# Fitting a nanobody to the strands of a chromophore lyase

How can a binder grip a surface where charged and oily side chains lie side by side? This site on chromophore lyase CpcS/CpeS 1 from Paulinella chromatophora consists mostly of β-strands that mix acidic, basic and aromatic residues. A nanobody must cover the nonpolar patches without leaving buried polar groups unpaired. All structures and binding outcomes here are computer predictions, not measurements.

Target sequence: MYGYPVTTVFPPVSIEDFLSLSIGHWISLRSQFKCSSIDDNWHSSERGDIKLALGPSDNSNTRNLAISMGSQYAMKLEFFLDGRLQSENCIIGTWQIWPDGSLELSYHDANGNEQCERIWFMKTNLRLRSTVAFNQDGTLRQASFCSEIRRVTKHKL

Starting nanobody: EVQLVESGGGLVQPGGSLTLSCAASGFTSSIYRYAWYRQAPGKKRELVAFIKRDGSAGYMDSVKGRFTISRDNAKNSVYLQMNSLRAEDTAVYYCAAKGPGRFGHSWGQGTLVTVSS

Structure prediction before any mutation:
């Protein structure tokens, strides 16, 4: 079953609209900097293929995002309407839409290291992502900047 | 720059109550959200509760109904009222603050809460 009117305000101003606009296939281009590396590998660049889909939710107070990176990885993020962010049945942090339309994800990873991401839609088919990670002692561990360009395949019938 | 100082931790019996306080100083106009985190020995730091500038709040499920977060913007302070304390609530509690122009939280030094049975 399909058929919902799209109330598209750009940039999206609600988590529901932000996640709905995120659905699709994206080419990611990431530059990553390791701040504590002592070798010559302090910088890397990588290209990725990301699929984002909305998943079903058993709870009207959540919106679920399924994330696939290639064929090997799948993960789910659960966005509670009160601002909690959950993964694998564990509250890992918070999300926030800011007045500029950006989505902030603020969470701790499985090792207890703080991660903060900020995502902007620059255009419907282009978004930017910054990610900063901190060591457990609060020092900066690494930073990355990513551009994400939507693959558009409107010629298929 | 924001500095955060927690107080109010201590030893309490199961079923008891404590109020944690956190005073913010420095560039406090940048603060959009306060939070309390906790970290038990051998465990990762976990979000307990947060409160936004407009007073809306969220809680982890295991503390909902027992803990209440509040803020006093005139005093640049945030509070955590903890009732019906359990042994599993034993942890170092950290005050955290964040705004739109920051990459990470500002963190306090932590205050120890021990619930002994």
């Amino acid at each position: 079953m399909y058929g919902y009117p799209v109330t598209t305000v750009f940039p999206p101003v609600s988590i529901e609209d932000f996640l709905s606009l995120s659905i699709g296939h994206w080419i990611s281009l990431r530059s990553q900097f390791k701040c504590s590396s002592i070798d010559d590998n302090w910088h890397s660049s990588e290209r990725g293929d990301i699929k984002l889909a909305l998943g079903p939710s058993d709870n009207s107070n959540t919106r679920n995002l399924a994330i696939s990176m290639g064929s090997q990885y799948a993960m789910k993020l659960e966005f509670f309407l009160d601002g909690r962010l959950q993964s694998e049945n564990c509250i890992i942090g918070t999300w926030q839409i800011w007045p500029d339309g950006s989505l902030e994800l603020s969470y701790h990873d499985a090792n207890g290291n703080e991660q903060c991401e900020r995502i902007w839609f620059m255009k419907t088919n282009l978004r930017l992502r910054s990610t900063v990670a901190f060591n457990q002692d609060g020092t900066l561990r690494q930073a990355s900047f990513c551009s994400e360009i939507r693959r558009v395949t409107k010629h298929k019938l | 720059e924001v500095q955060l100082v927690e107080s109010g931790g201590g030893l309490v019996q199961p079923g008891g109550s404590l109020t944690l306080s956190c005073a913010a100083s420095g560039f406090t106009s940048s603060i959009y959200r306060y939070a309390w985190y906790r970290q038990a020995p051998g465990k990762k730091r976990e979000l307990v509760a947060f409160i936004k500038r407009d007073g809306s709040a969220g809680y982890m499920d295991s503390v909902k109904g027992r803990f209440t977060i509040s803020r006093d913007n005139a005093k640049n302070s945030v509070y955590l009222q903890m009732n019906s304390l359990r042994a599993e609530d034993t942890a170092v509690y950290y005050c955290a603050a964040k705004g739109p122009g920051r990459f990470g939280h500002s963190w306090g030094q932590g205050t120890l809460v021990t619930v002994s049975s």

Numbering runs sequentially along each chain rather than following an antibody scheme, and residues belong to the nanobody unless marked as the target's. Each design is compared with the parent sequence, the best one so far.

## The three binding loops

Design 1. Tyr32 in CDR1 and Pro100 in CDR3 both rest against target Trp98, and the Pro100 backbone hydrogen-bonds to target Arg118. What follows from Tyr32→Trp with Pro100→Arg?

Prediction: The design ranks lower, and the parent sequence stays. Those contacts survive and Trp32 also reaches target Pro99, so the contacts offer no clear explanation. Losing proline's rigidity may matter, but neither mutation is tested alone.

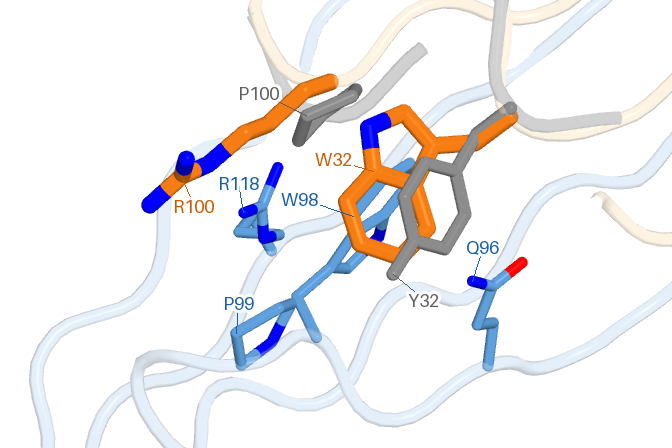
Tyr32→Trp and Pro100→Arg near target Trp98, Pro99 and Arg118, with old side chains gray, new ones orange and target residues blue. Dashes in these pictures mark polar contacts in a single prediction; the discussion ignores those that don't recur across predictions.

Design 2. Lys52 in CDR2 only grazes target Gln96, as Gly104 in CDR3 does target Glu114 and Phe134. How do Lys52→Arg and Gly104→Arg fare together?

Prediction: The modelled interaction gets stronger, and both mutations are carried forward. Arg52 hydrogen-bonds to the target's Gln96 and Trp95 backbone, while Arg104 lies against target Phe134 and Gly138. Arginine's reach and multiple hydrogen-bond donors probably turn glancing contacts into useful ones, though this design cannot apportion the credit.

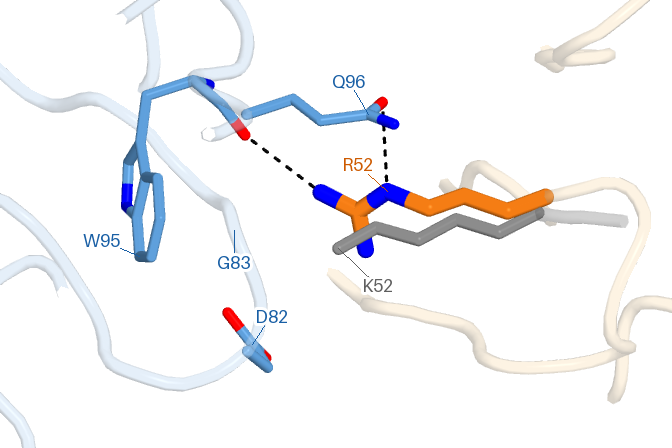
Lys52→Arg with target Asp82, Gly83, Trp95 and Gln96.

## Along CDR2 and CDR1

Design 3. Gly58 in CDR2 makes marginal contact with target Asp82. What does adding a methyl group through Gly58→Ala do?

Prediction: The calculation slightly favors it, and Ala58 joins the parent sequence. It nestles against target Asp82 and Arg84, plausibly filling a small gap, although some contacts elsewhere are lost.

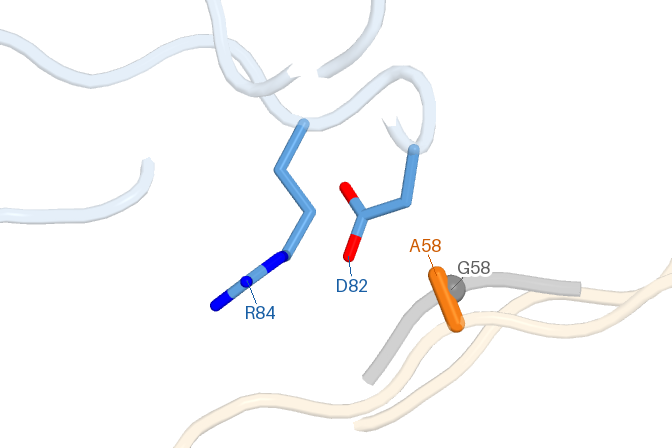
Gly58→Ala beside target Asp82 and Arg84.

Design 4. Tyr34 in CDR1 has no consistent partner on the target. What is the effect of Tyr34→Met?

Prediction: The ranking is about the same, so Tyr34 stays. Methionine finds no lasting partner either, which may explain the indifference despite shifts in neighboring contacts.

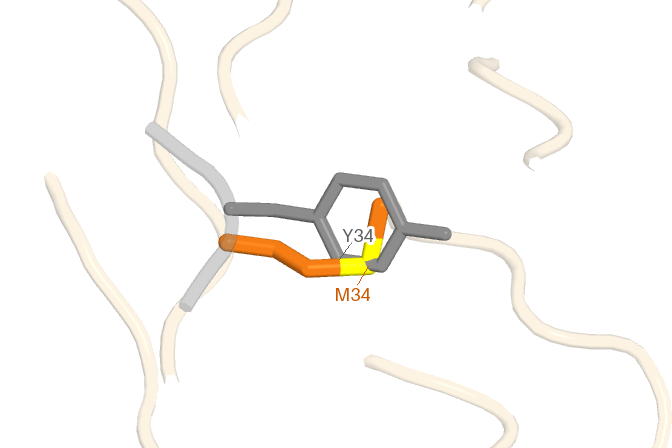
Tyr34→Met, with no target residue near enough to be drawn.

## CDR3 beside target Glu114

Design 5. Arg102 makes no lasting target contact, whereas His105 hydrogen-bonds to target Glu114 through both backbone and side chain. What happens with Arg102→Glu and His105→Thr?

Prediction: The pair is predicted to impair binding and is dropped. Thr105 keeps both bonds, and Glu102 merely brushes target Cys116. These local contacts do not account for the decline or show which mutation causes it.

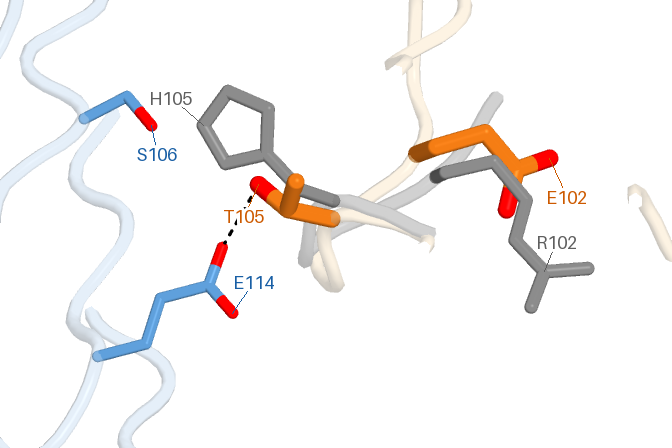
His105→Thr and Arg102→Glu, shown with target Ser106 and Glu114.

Design 6. With His105 again bonded to target Glu114, how does His105→Ser compare?

Prediction: The modelled interaction is essentially unchanged, and the parent sequence is retained. Serine makes both bonds, suggesting that a small hydroxyl side chain can stand in for the ring.

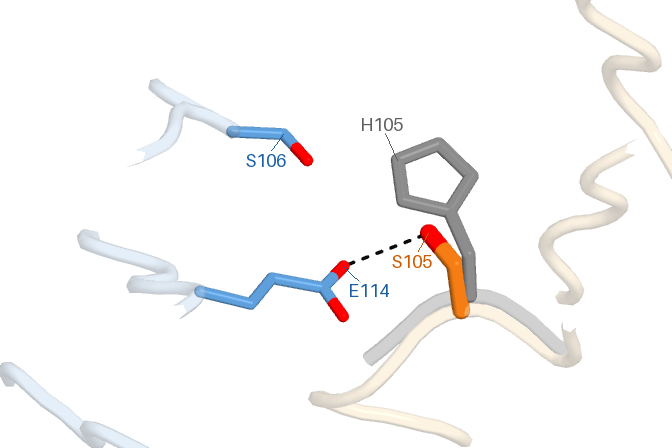
His105→Ser near target Ser106 and Glu114.

Design 7. What if the same partner of target Glu114 undergoes His105→Thr alone?

Prediction: This design ranks lower and is set aside. Both bonds persist, but Pro100 loses contact with target Trp98, and Phe103 with target Val132. Since serine is tolerated, threonine's branch close to the backbone may disturb the loop. This mutation could also explain the result of design 5.

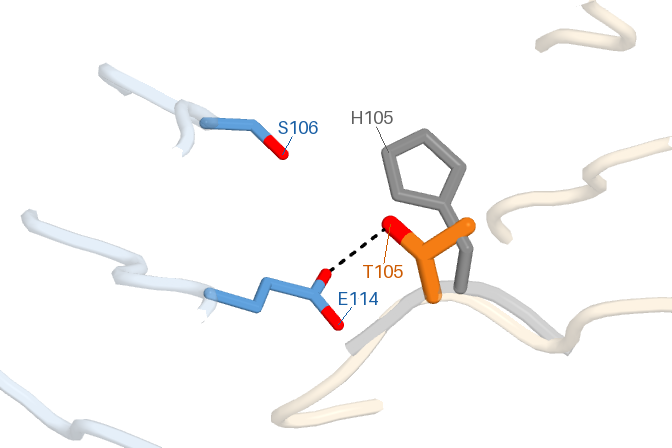
His105→Thr near target Ser106 and Glu114.

## CDR3 around target Phe134

Design 8. Phe103 covers the nonpolar target residues Val132 and Phe134. How does the more flexible side chain of Phe103→Met fare?

Prediction: The calculation has no clear preference, so Phe103 remains. Methionine touches both residues, suggesting that this patch does not require an aromatic partner.

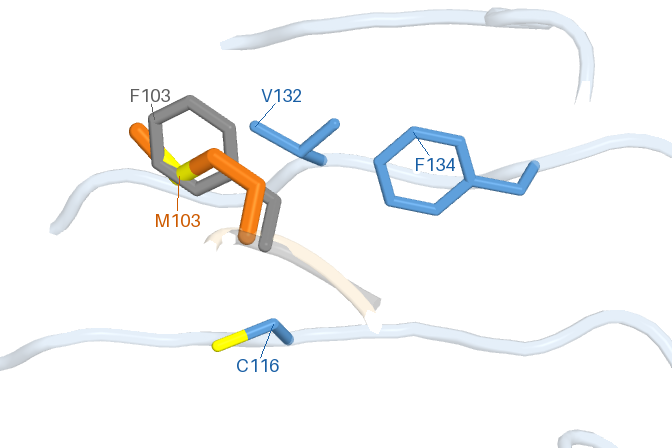
Phe103→Met with target Cys116, Val132 and Phe134.

Design 9. And if Phe103→Leu replaces the ring on that patch with a branched side chain?

Prediction: The rank again hardly moves, and the mutation is not kept. Leucine holds on to target Phe134 but loses target Val132. Partial hydrophobic coverage appears sufficient here.

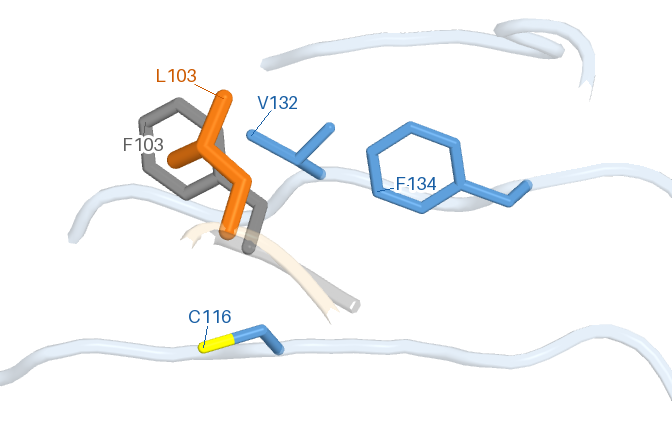
Phe103→Leu with target Cys116, Val132 and Phe134.

Design 10. In the current parent sequence, Arg104 lies against the target's Glu114, Phe134 and Gly138, forming a salt bridge with the glutamate. What does Arg104→Ser do?

Prediction: The modelled interaction gets far weaker, so Arg104 stays. Serine still touches target Phe134 and Gly138, but is short and uncharged, and loses target Glu114. The missing charge pair is the likely cost, which suggests that Arg104 contributes to the gain in design 2.

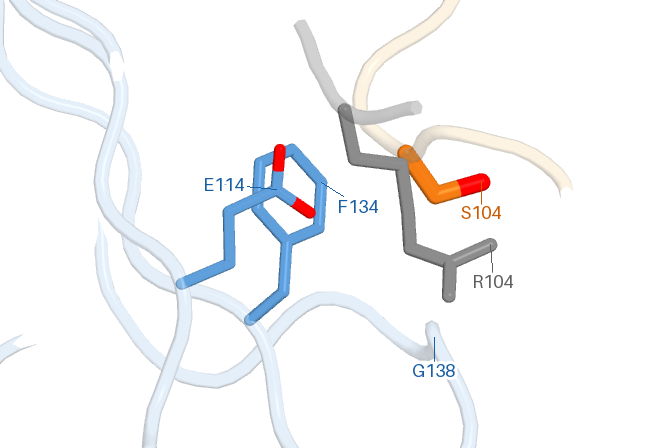
Arg104→Ser with target Glu114, Phe134 and Gly138.

## Position 105 with other loop residues

Design 11. Ile31 in CDR1 has no stable contact with the target, while His105 bonds to target Glu114. What comes of combining Ile31→Thr and His105→Ser?

Prediction: The calculation strongly disfavors the pair, and neither is kept. Ser105 preserves the bonds and Thr31 skims target Trp98, but Tyr32 loses its contacts with target Trp98 and Glu104. Because Ser105 alone is neutral, suspicion falls on Thr31 or the combination. Ile31 may help hold CDR1 in shape.

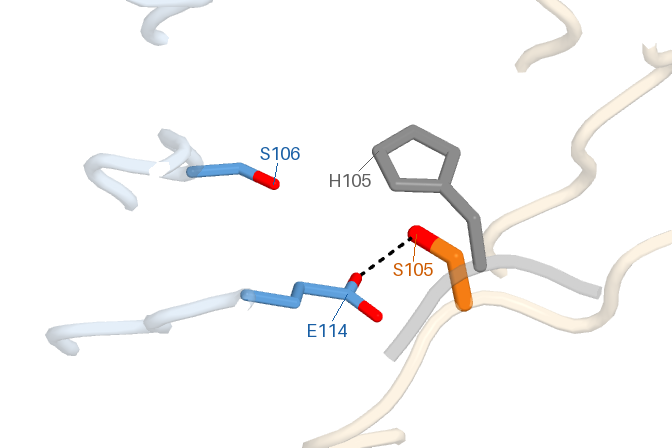
The His105→Ser mutation of this pair, beside target Ser106 and Glu114.

Design 12. Phe103 meets target Val132 and Phe134, and His105 meets target Glu114. How do Phe103→Leu and His105→Ser behave together?

Prediction: The design ranks about level with the parent sequence, which stands. Leucine here reaches both nonpolar partners and serine keeps both bonds, so each seems to preserve the chemistry its position needs.

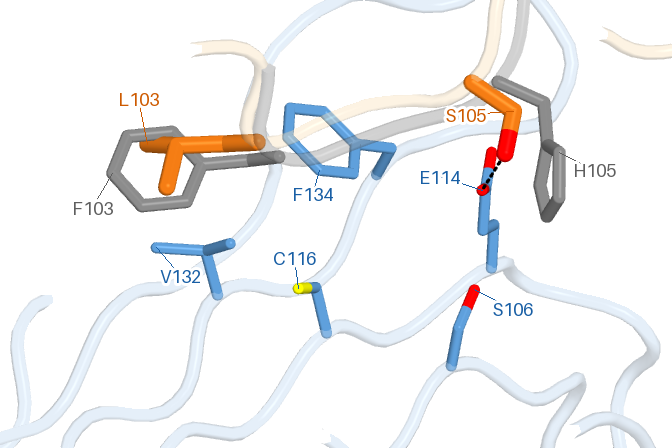
Phe103→Leu and His105→Ser with target Glu114, Val132 and Phe134.

## CDR1 near target Trp98 and Glu104

Design 13. In the parent sequence, Tyr32 leans on target Trp98 and hydrogen-bonds to target Glu104. What follows from Tyr32→His?

Prediction: The mutation is predicted to improve binding and is carried forward. His32 stays against target Trp98 but gives up the hydrogen bond. Elsewhere, Arg52 gains a bond to target Gln96, and the Pro100 backbone gains one to target Arg118. The smaller ring may let the loops settle more closely, a reading consistent with the lower rank of the design containing bulky Trp32.

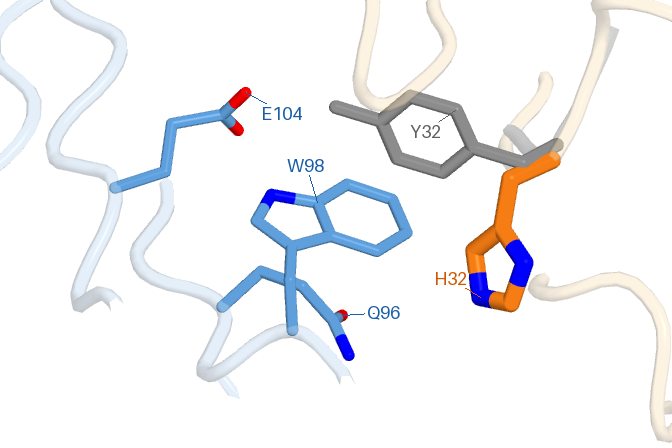
Tyr32→His with target Gln96, Trp98 and Glu104.

Design 14. Arg33 hydrogen-bonds to target Thr94 and forms a salt bridge with target Glu104. How does Arg33→Met compare?

Prediction: It ranks lower, and Arg33 is retained. Methionine rests against target Thr94 but replaces neither polar interaction, probably leaving the target's glutamate less well compensated.

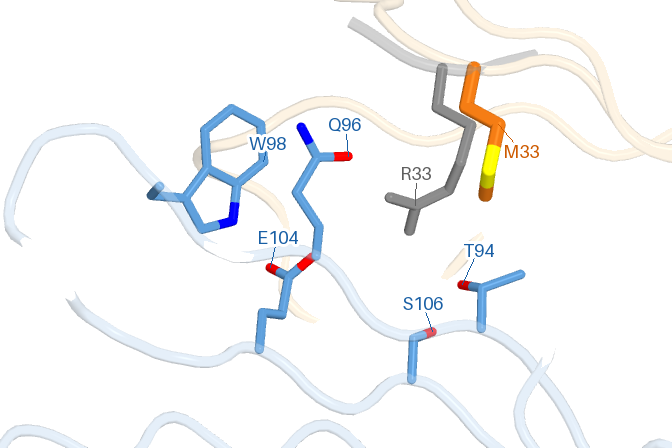
Arg33→Met with target Thr94, Gln96 and Glu104.

## The whole interface

The best design overall is design 13, carrying Tyr32→His, Lys52→Arg, Gly58→Ala and Gly104→Arg. It ranks far higher than the starting nanobody, and its interface is predicted with confidence.

Final sequence: EVQLVESGGGLVQPGGSLTLSCAASGFTSSIHRYAWYRQAPGKKRELVAFIRRDGSAAYMDSVKGRFTISRDNAKNSVYLQMNSLRAEDTAVYYCAAKGPGRFRHSWGQGTLVTVSS

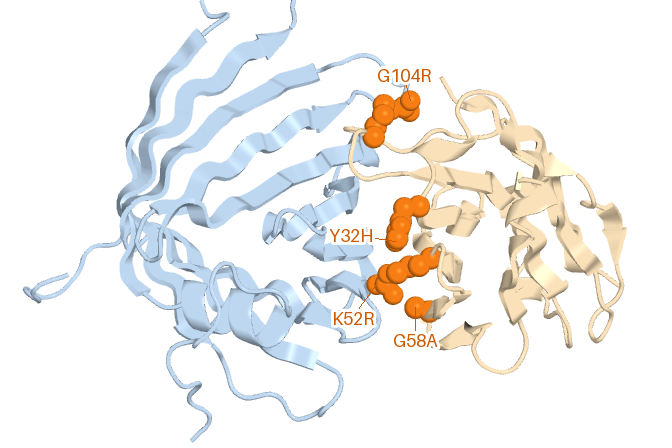
The final complex, with the target pale blue, the nanobody pale orange and side chains that differ from the start as orange spheres.

The predictions favor long, positive side chains facing the target's glutamates: Arg104 for target Glu114, and Arg33, alongside Lys98, for target Glu104. Against target Trp98 they favor the compact ring of His32, accompanied by Pro100. In CDR2, Ala58 offers a slight advantage, and Arg52 supplies hydrogen bonds, although its separate benefit is untested.

Position 103 accepts any of the nonpolar side chains tried (Phe, Met or Leu), and position 105 accepts His or Ser as a hydrogen-bond partner. The model also places Tyr37 and Trp107 on target His108, Leu47 and Phe50 around target Gly93 and Thr94, and Asp61 opposite target Arg84, but no mutation probes these contacts.

The calculations argue against removing the charge at 33 or 104, placing threonine at 105, or pairing Trp32 with Arg100 or Thr31 with Ser105. Overall, they favor a binder that pairs the target's acidic groups and covers its nonpolar patches while preserving the fit of the surrounding loops.